Minibinder substitutions against the toxin RelE

A glutamate on a strand, the only acidic residue in a site otherwise rich in phenylalanines and arginines, marks the surface where this minibinder meets its target. The target is the addiction module toxin RelE from an unclassified member of the Acidobacteriota. All structures and changes in binding described here are predicted, and none is measured.

Target sequence: MHVVSHKAIRIFCREHPDASNGLNRWYKVAKRATWASFVEVKQSCNTADFVAPYIVFDVGGNQYRLIAEINFRRQVLFIRSIMTHKEYGKGAWKS

Starting design: NEEEEELEEDLEFREDNLRYLLFLLPKAYRSYNYYRRLYAAGGYGAAQAAAALALIRAQIKSLIESIYAYIPMIREDRRRLREVRARNQ

Predicted complex (target, then binder):
Amino acid sequence: MHVVSHKAIRIFCREHPDASNGLNRWYKVAKRATWASFVEVKQSCNTADFVAPYIVFDVGGNQYRLIAEINFRRQVLFIRSIMTHKEYGKGAWKS
Amino acid sequence: NEEEEELEEDLEFREDNLRYLLFLLPKAYRSYNYYRRLYAAGGYGAAQAAAALALIRAQIKSLIESIYAYIPMIREDRRRLREVRARNQ
């Protein structure tokens, strides 16, 4: 998919260097993927969660969450936010 | 300007995705009705029909949830875009 953008990953990794390996691994998977639905996302990333209209990826061994919006027809993935698992659990990202 | 271009991109992305979800929804209902009739007929295929119905119900639920989420998001994106365009004159 076309991932918009790797810059969001670079910025987050400056503040969380231990996220780098997990996020870069996720990025390679997402860039090569041709997911047509959430079911296919789940097959590639079995811990992914659907929180409409977002898809939430579990990155770095459950330490981080990546919030994405996917247009399956256009094959575009927007990275909306990246945060720690703790920050995600608070739910502030939804407001 | 960059803010305007980003809002235009977000709006186009969401509007296109909403149109696609609305295209898929009636197809999912037609598939559901097919398997519902197969299940009601009973017999050997009923267990296979029950499994298909569960998957299609989940698909319809996620389609509806995304459609309902996108409508207010698109309305807000349109409002913000009008404001940004007015400032950039």
């Amino acid at each position: 998919m076309h991932v918009v953008s790797h810059k969001a990953i670079r910025i987050f990794c400056r503040e969380h260097p231990d996220a780098s390996n997990g996020l870069n691994r996720w990025y390679k998977v997402a860039k090569r993927a041709t997911w047509a639905s959430f079911v296919e996302v789940k097959q590639s990333c079995n811990t992914a969660d659907f929180v409409a209209p977002y898809i939430v990826f579990d990155v770095g061994g459950n330490q981080y969450r990546l919030i994405a919006e996917i247009n399956f027809r256009r094959q575009v993935l927007f990275i909306r936010s990246i945060m720690t698992h703790k920050e995600y659990g608070k739910g502030a990202w939804k407001s | 300007n960059e803010e305007e271009e980003e809002l235009e991109e977000d709006l186009e992305f969401r509007e296109d995705n909403l149109r696609y979800l609305l295209f898929l929804l009636p197809k999912a209902y037609r598939s559901y009705n097919y398997y519902r009739r197969l299940y009601a007929a009973g017999g050997y295929g009923a267990a296979q029909a029950a499994a298909a119905l569960a998957l299609i119900r989940a698909q319809i639920k996620s389609l509806i949830e995304s459609i309902y989420a996108y409508i207010p998001m698109i309305r807000e994106d349109r409002r913000r875009l009008r404001e940004v365009r007015a400032r950039n004159q």

The glutamate is the target's E69. Helix 1 of the 89-residue binder lies across it, with F13 against the target's E69, I70, N71, V76 and F78 and polar side chains on either side. Helix 2 rests on the target's F50 and P53, and its Y70 hydrogen-bonds to E69. Each mutant is made from and compared with the reference, the best design so far, which is initially the starting design.

R14->M is predicted to render the binder far less potent at binding the target. In the reference, this helix 1 arginine forms a salt bridge with the target's E69, despite the like charge of the target's R80 nearby. Methionine keeps a long, flexible side chain but has no charge. The mutant cannot be placed reliably on the target, so its contacts are unknown, but losing the ion pair is a plausible cause.

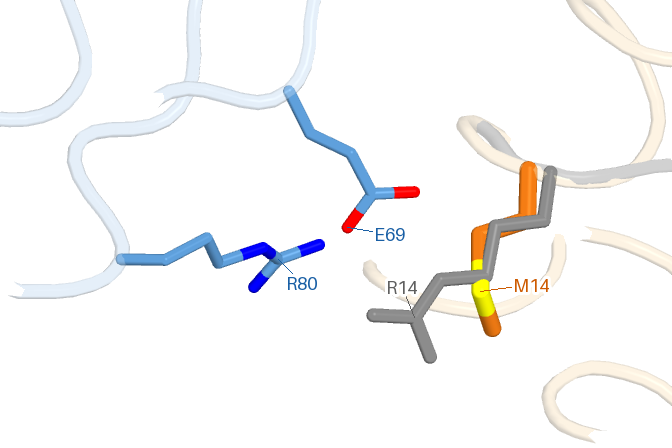
R14->M, laid onto the earlier design's pose near the target's E69 and R80, with the old side chain gray, the new one orange and target residues blue. Here and below, any dashes link polar atoms that lie close in one sampled model; some don't hold up in repeat predictions, and the text doesn't count them.

Seemingly, the S62->T mutant's computed affinity is higher than that of the reference. On helix 2, serine touches the target's F50, while threonine reaches F38 as well. Its extra methyl group probably supplies nonpolar surface that suits these aromatic rings. This mutant becomes the reference.

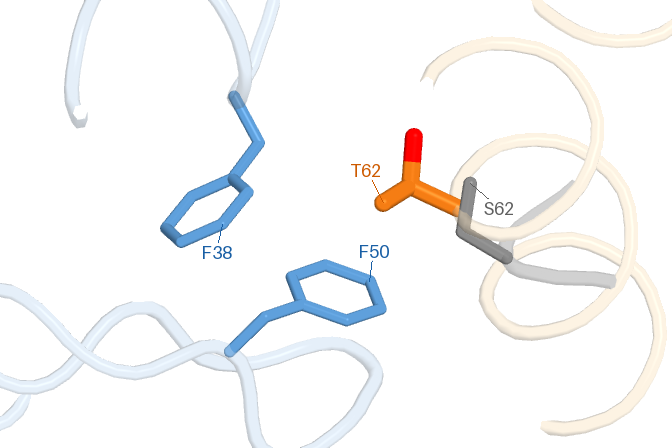
S62->T beside the target's F38 and F50.

Computed against that reference, Q59->H is positive for binding. The glutamine on helix 2 only grazes the target's V39, and the histidine grazes S37 and V39. Such faint contacts do not explain the gain. H59 is carried forward.

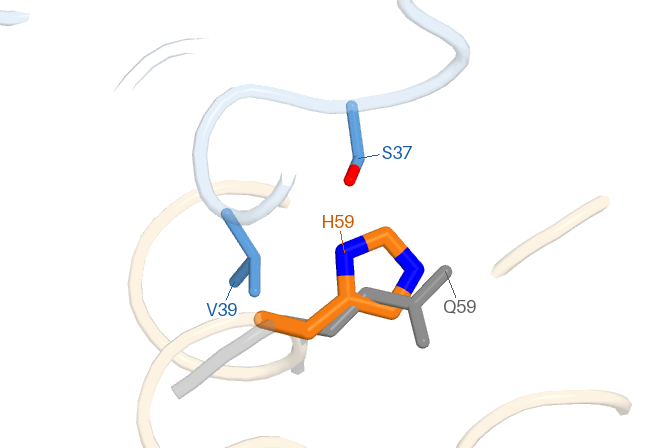
Q59->H near the target's S37 and V39.

For the binder carrying N17->S/A58->L, modelled association with the target is favored over the reference. On helix 1, serine gives up the asparagine's hydrogen bond to the backbone of the target's I70 and its packing against N71, while the neighboring binder residue D16 gains packing against the target's R73. On helix 2, an alanine that hardly reaches the target's V39 becomes a leucine lying against both F38 and V39. Better hydrophobic coverage is an appealing explanation, but neither substitution is tested alone. Both enter the reference.

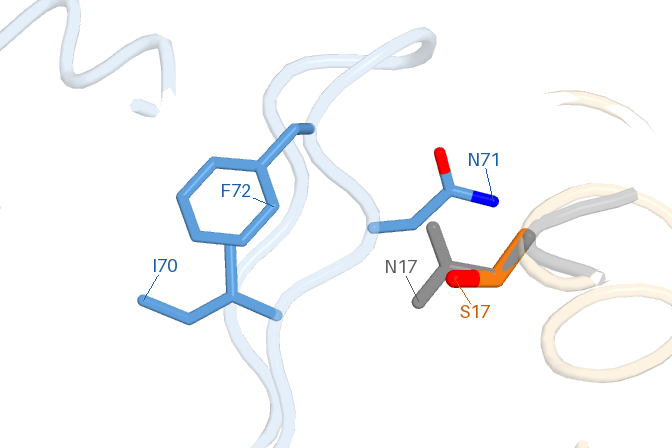
N17->S beside the target's I70, N71 and F72.

E9->R leaves the binder neither more nor less potent in the prediction. The helix 1 glutamate leans on the target's F78, whereas arginine finds no lasting partner. That contact appears dispensable, and the reference stands.

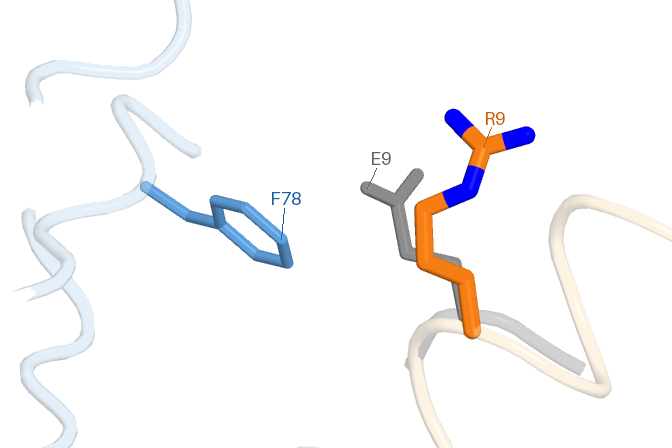
E9->R near the target's F78.

The predicted affinity of the M73->L mutant seems about the same as the reference's. Methionine and leucine at this helix 2 position both rest on the target's P53, so one nonpolar contact replaces another. M73 stays.

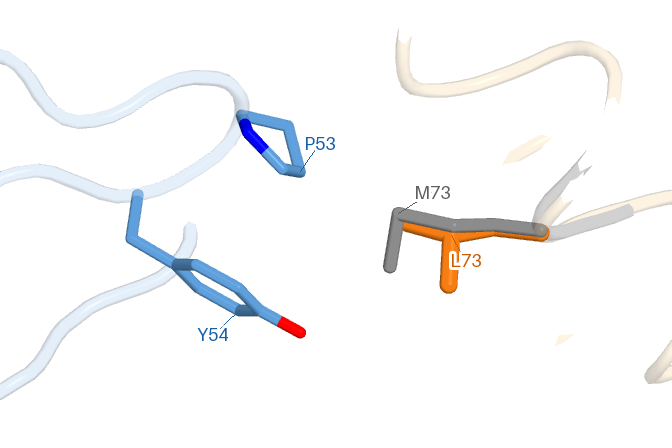
M73->L beside the target's P53 and Y54.

For M73->Q against the reference, the computed outcome is flat for binding. Glutamine trades the packing on the target's P53 for a hydrogen bond to its Y54. Taken with the leucine result, this suggests a position that accepts either polar or nonpolar chemistry. The substitution is not kept.

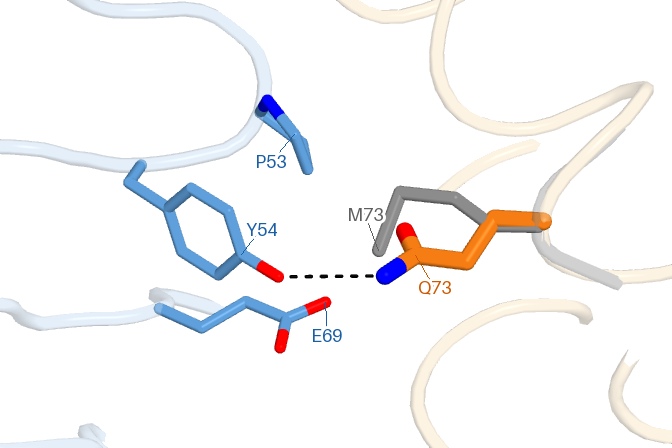
M73->Q with the target's P53, Y54 and E69.

With D10->R, association is expected to be on par with the reference. The helix 1 aspartate forms a salt bridge with the target's R80, which the arginine only brushes. Reversing the charge might be expected to hurt, but this ion pair seems to contribute little, perhaps because the flexible arginine can turn toward solvent. D10 is retained.

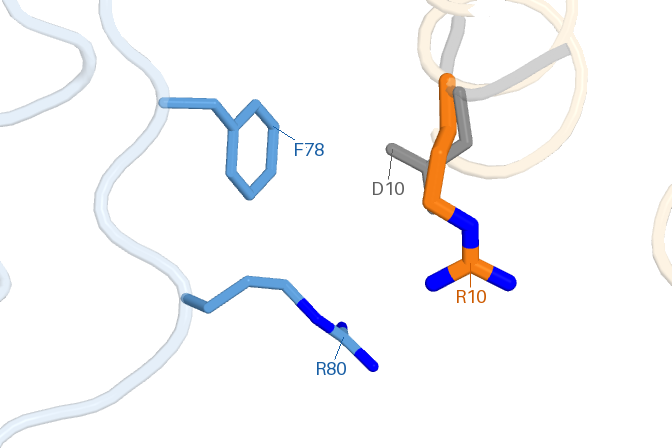
D10->R near the target's F78 and R80.

R14->W makes the binder far less potent in the model. The arginine both packs against the target's E69 and pairs with its charge, while tryptophan offers that residue only a hydrogen bond. Elsewhere, the binder's S17 gains a hydrogen bond to the target's N71, and its D16 loses packing against the target's R73. Since methionine and tryptophan differ in shape but are both neutral, the likely common cause is the missing positive charge. The reference keeps R14.

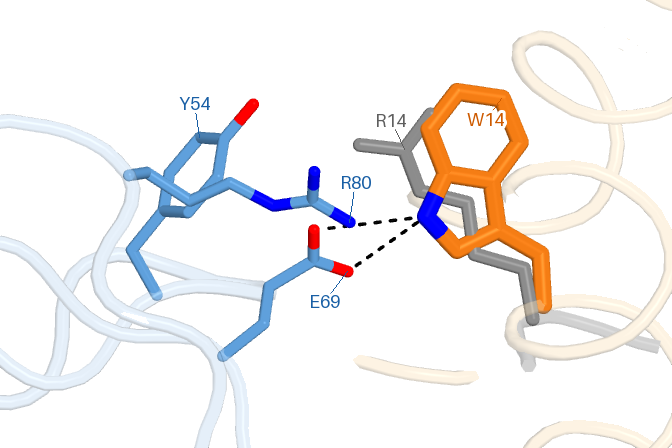
R14->W with the target's Y54, E69 and R80.

The H59->D mutant appears to match the reference in computed affinity. Aspartate, like histidine, sits at the very edge of contact with the target's S37 and V39. The earlier gain over glutamine therefore seems not to require the histidine ring, and it remains unexplained. H59 stays.

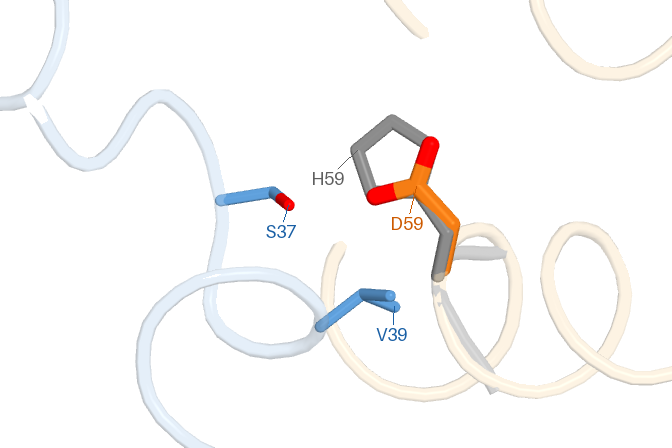
H59->D near the target's S37 and V39.

Set against the reference, S17->H computes as flat for binding. Where serine makes little contact, histidine restores the hydrogen bond to the backbone of the target's I70 and packs against N71 and F72. The binder's D16 meanwhile loses its packing on the target's R73, so gain and loss may cancel. Serine is kept.

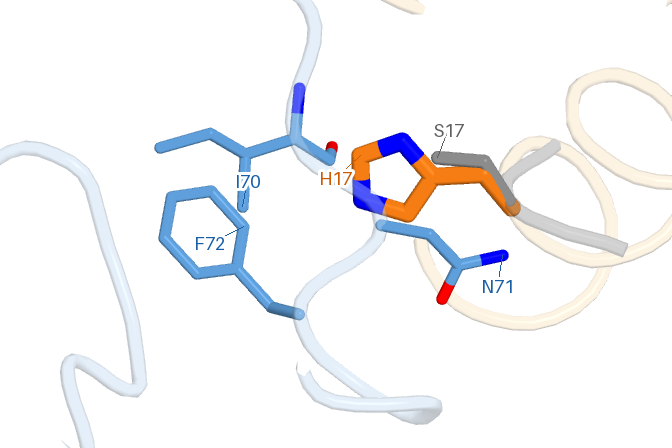
S17->H beside the target's I70, N71 and F72.

For the binder carrying Y68->A, predicted association is level with the reference. Neither residue at this helix 2 position has a persistent contact with the target, which is probably why removing a whole aromatic ring matters so little. The reference is unchanged.

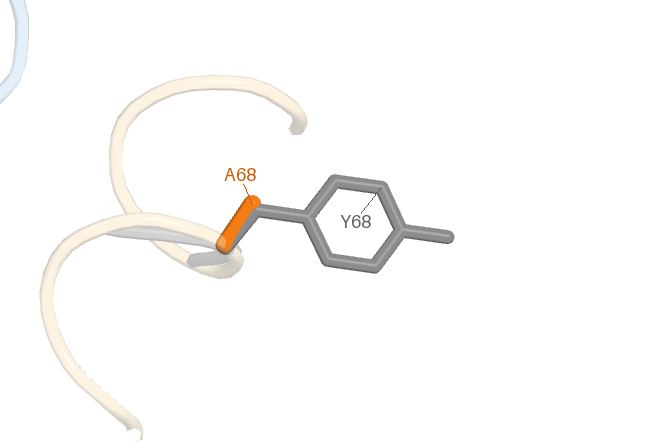
Y68->A, with no target residue close enough to be drawn.

T62->H/A69->I is modelled to render the binder about as potent as before. Both positions are on helix 2. Histidine keeps the threonine's contacts with the target's F38 and F50 and adds F72, while isoleucine covers the target's A52 and P53 just as alanine does. The binder's K61 also comes to rest on F50. The added bulk fits without net benefit, although opposing effects could be hidden in the pair. Neither is adopted.

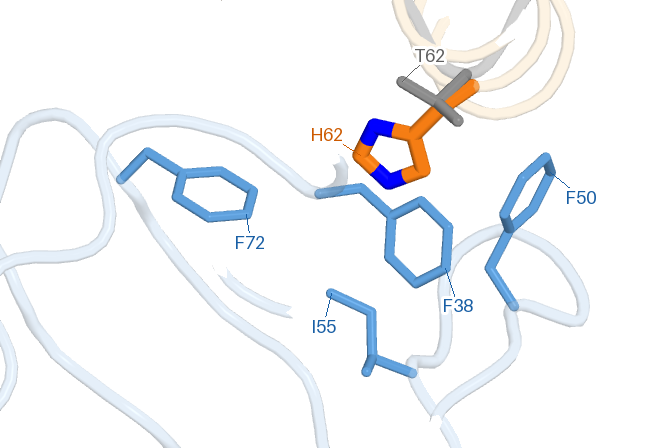
T62->H with the target's F38, F50, I55 and F72.

Seemingly, the A69->D mutant has much the same predicted affinity as the reference. Aspartate keeps the alanine's contact with the target's A52 but loses P53. Tolerance of a charge here suggests that the position is not tightly buried. The binder keeps A69.

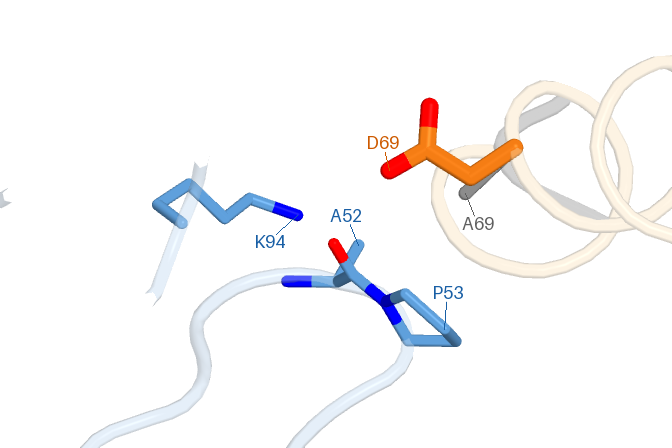
A69->D near the target's A52, P53 and K94.

Computed against the reference, D16->Y/A69->D is strongly negative for binding. In the reference, D16 on helix 1 hydrogen-bonds to the target's N71, packs against R73 and R74, and forms a salt bridge with R73. The mutant has no dependable bound structure from which to read new contacts. Because A69->D alone is neutral, the tyrosine is the likely cause, presumably by putting a bulky, uncharged ring against a basic loop. The pair is discarded.

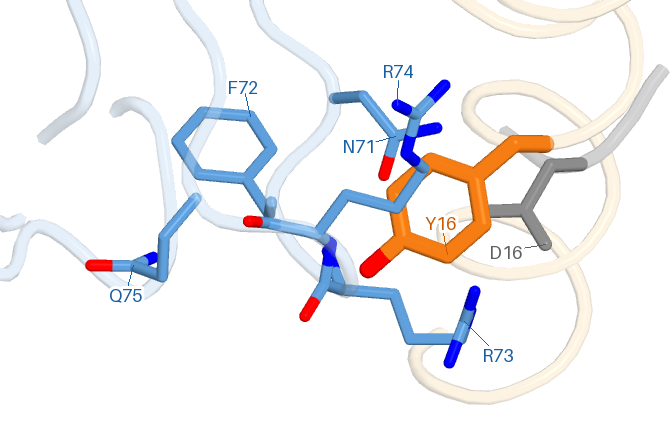
D16->Y, laid onto the earlier design's pose near the target's N71, F72, R73, R74 and Q75.

With L55->D/E65->R, modelled association is comparable to the reference. On helix 2, aspartate still touches the target's V39 as leucine does, and arginine still lies on the target's F50 as glutamate does. These contacts seem undemanding about charge, though the substitutions are only seen together. Neither is carried forward.

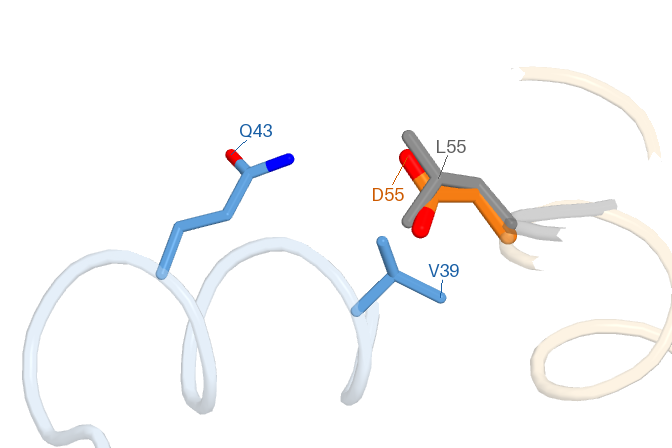
L55->D near the target's V39 and Q43.

The best design overall carries N17->S/A58->L/Q59->H/S62->T. It is predicted to bind far better than the starting design, with a confidently modelled interface.

Final design: NEEEEELEEDLEFREDSLRYLLFLLPKAYRSYNYYRRLYAAGGYGAAQAAAALALIRLHIKTLIESIYAYIPMIREDRRRLREVRARNQ

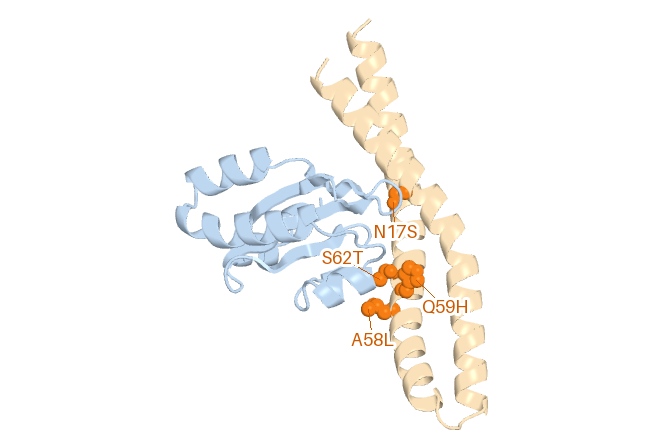
The whole final complex, with the target pale blue, the binder pale orange and the side chains that differ from the start shown as orange spheres.

The predictions favor a binder that keeps charged anchors on helix 1: arginine at 14 against the target's E69 and, on less direct evidence, aspartate at 16 against the target's N71 and R73. The binder's F13, Y20 and Y70 provide aromatic contacts in both the starting and final designs, but they are never varied, so their importance is inferred from structure alone.

On helix 2, the predictions favor covering the target's F38, V39 and F50, with threonine over serine at binder position 62 and probably leucine at 58, which arrives together with serine at 17. Histidine or aspartate serves at 59. Binder positions 9, 10, 68, 69 and 73 tolerate the substitutions tried, as do 55 and 65 when changed together. What the predictions argue against is a neutral hydrophobic residue at 14, a bulky aromatic at 16, and the assumption that extra contacts alone will improve binding.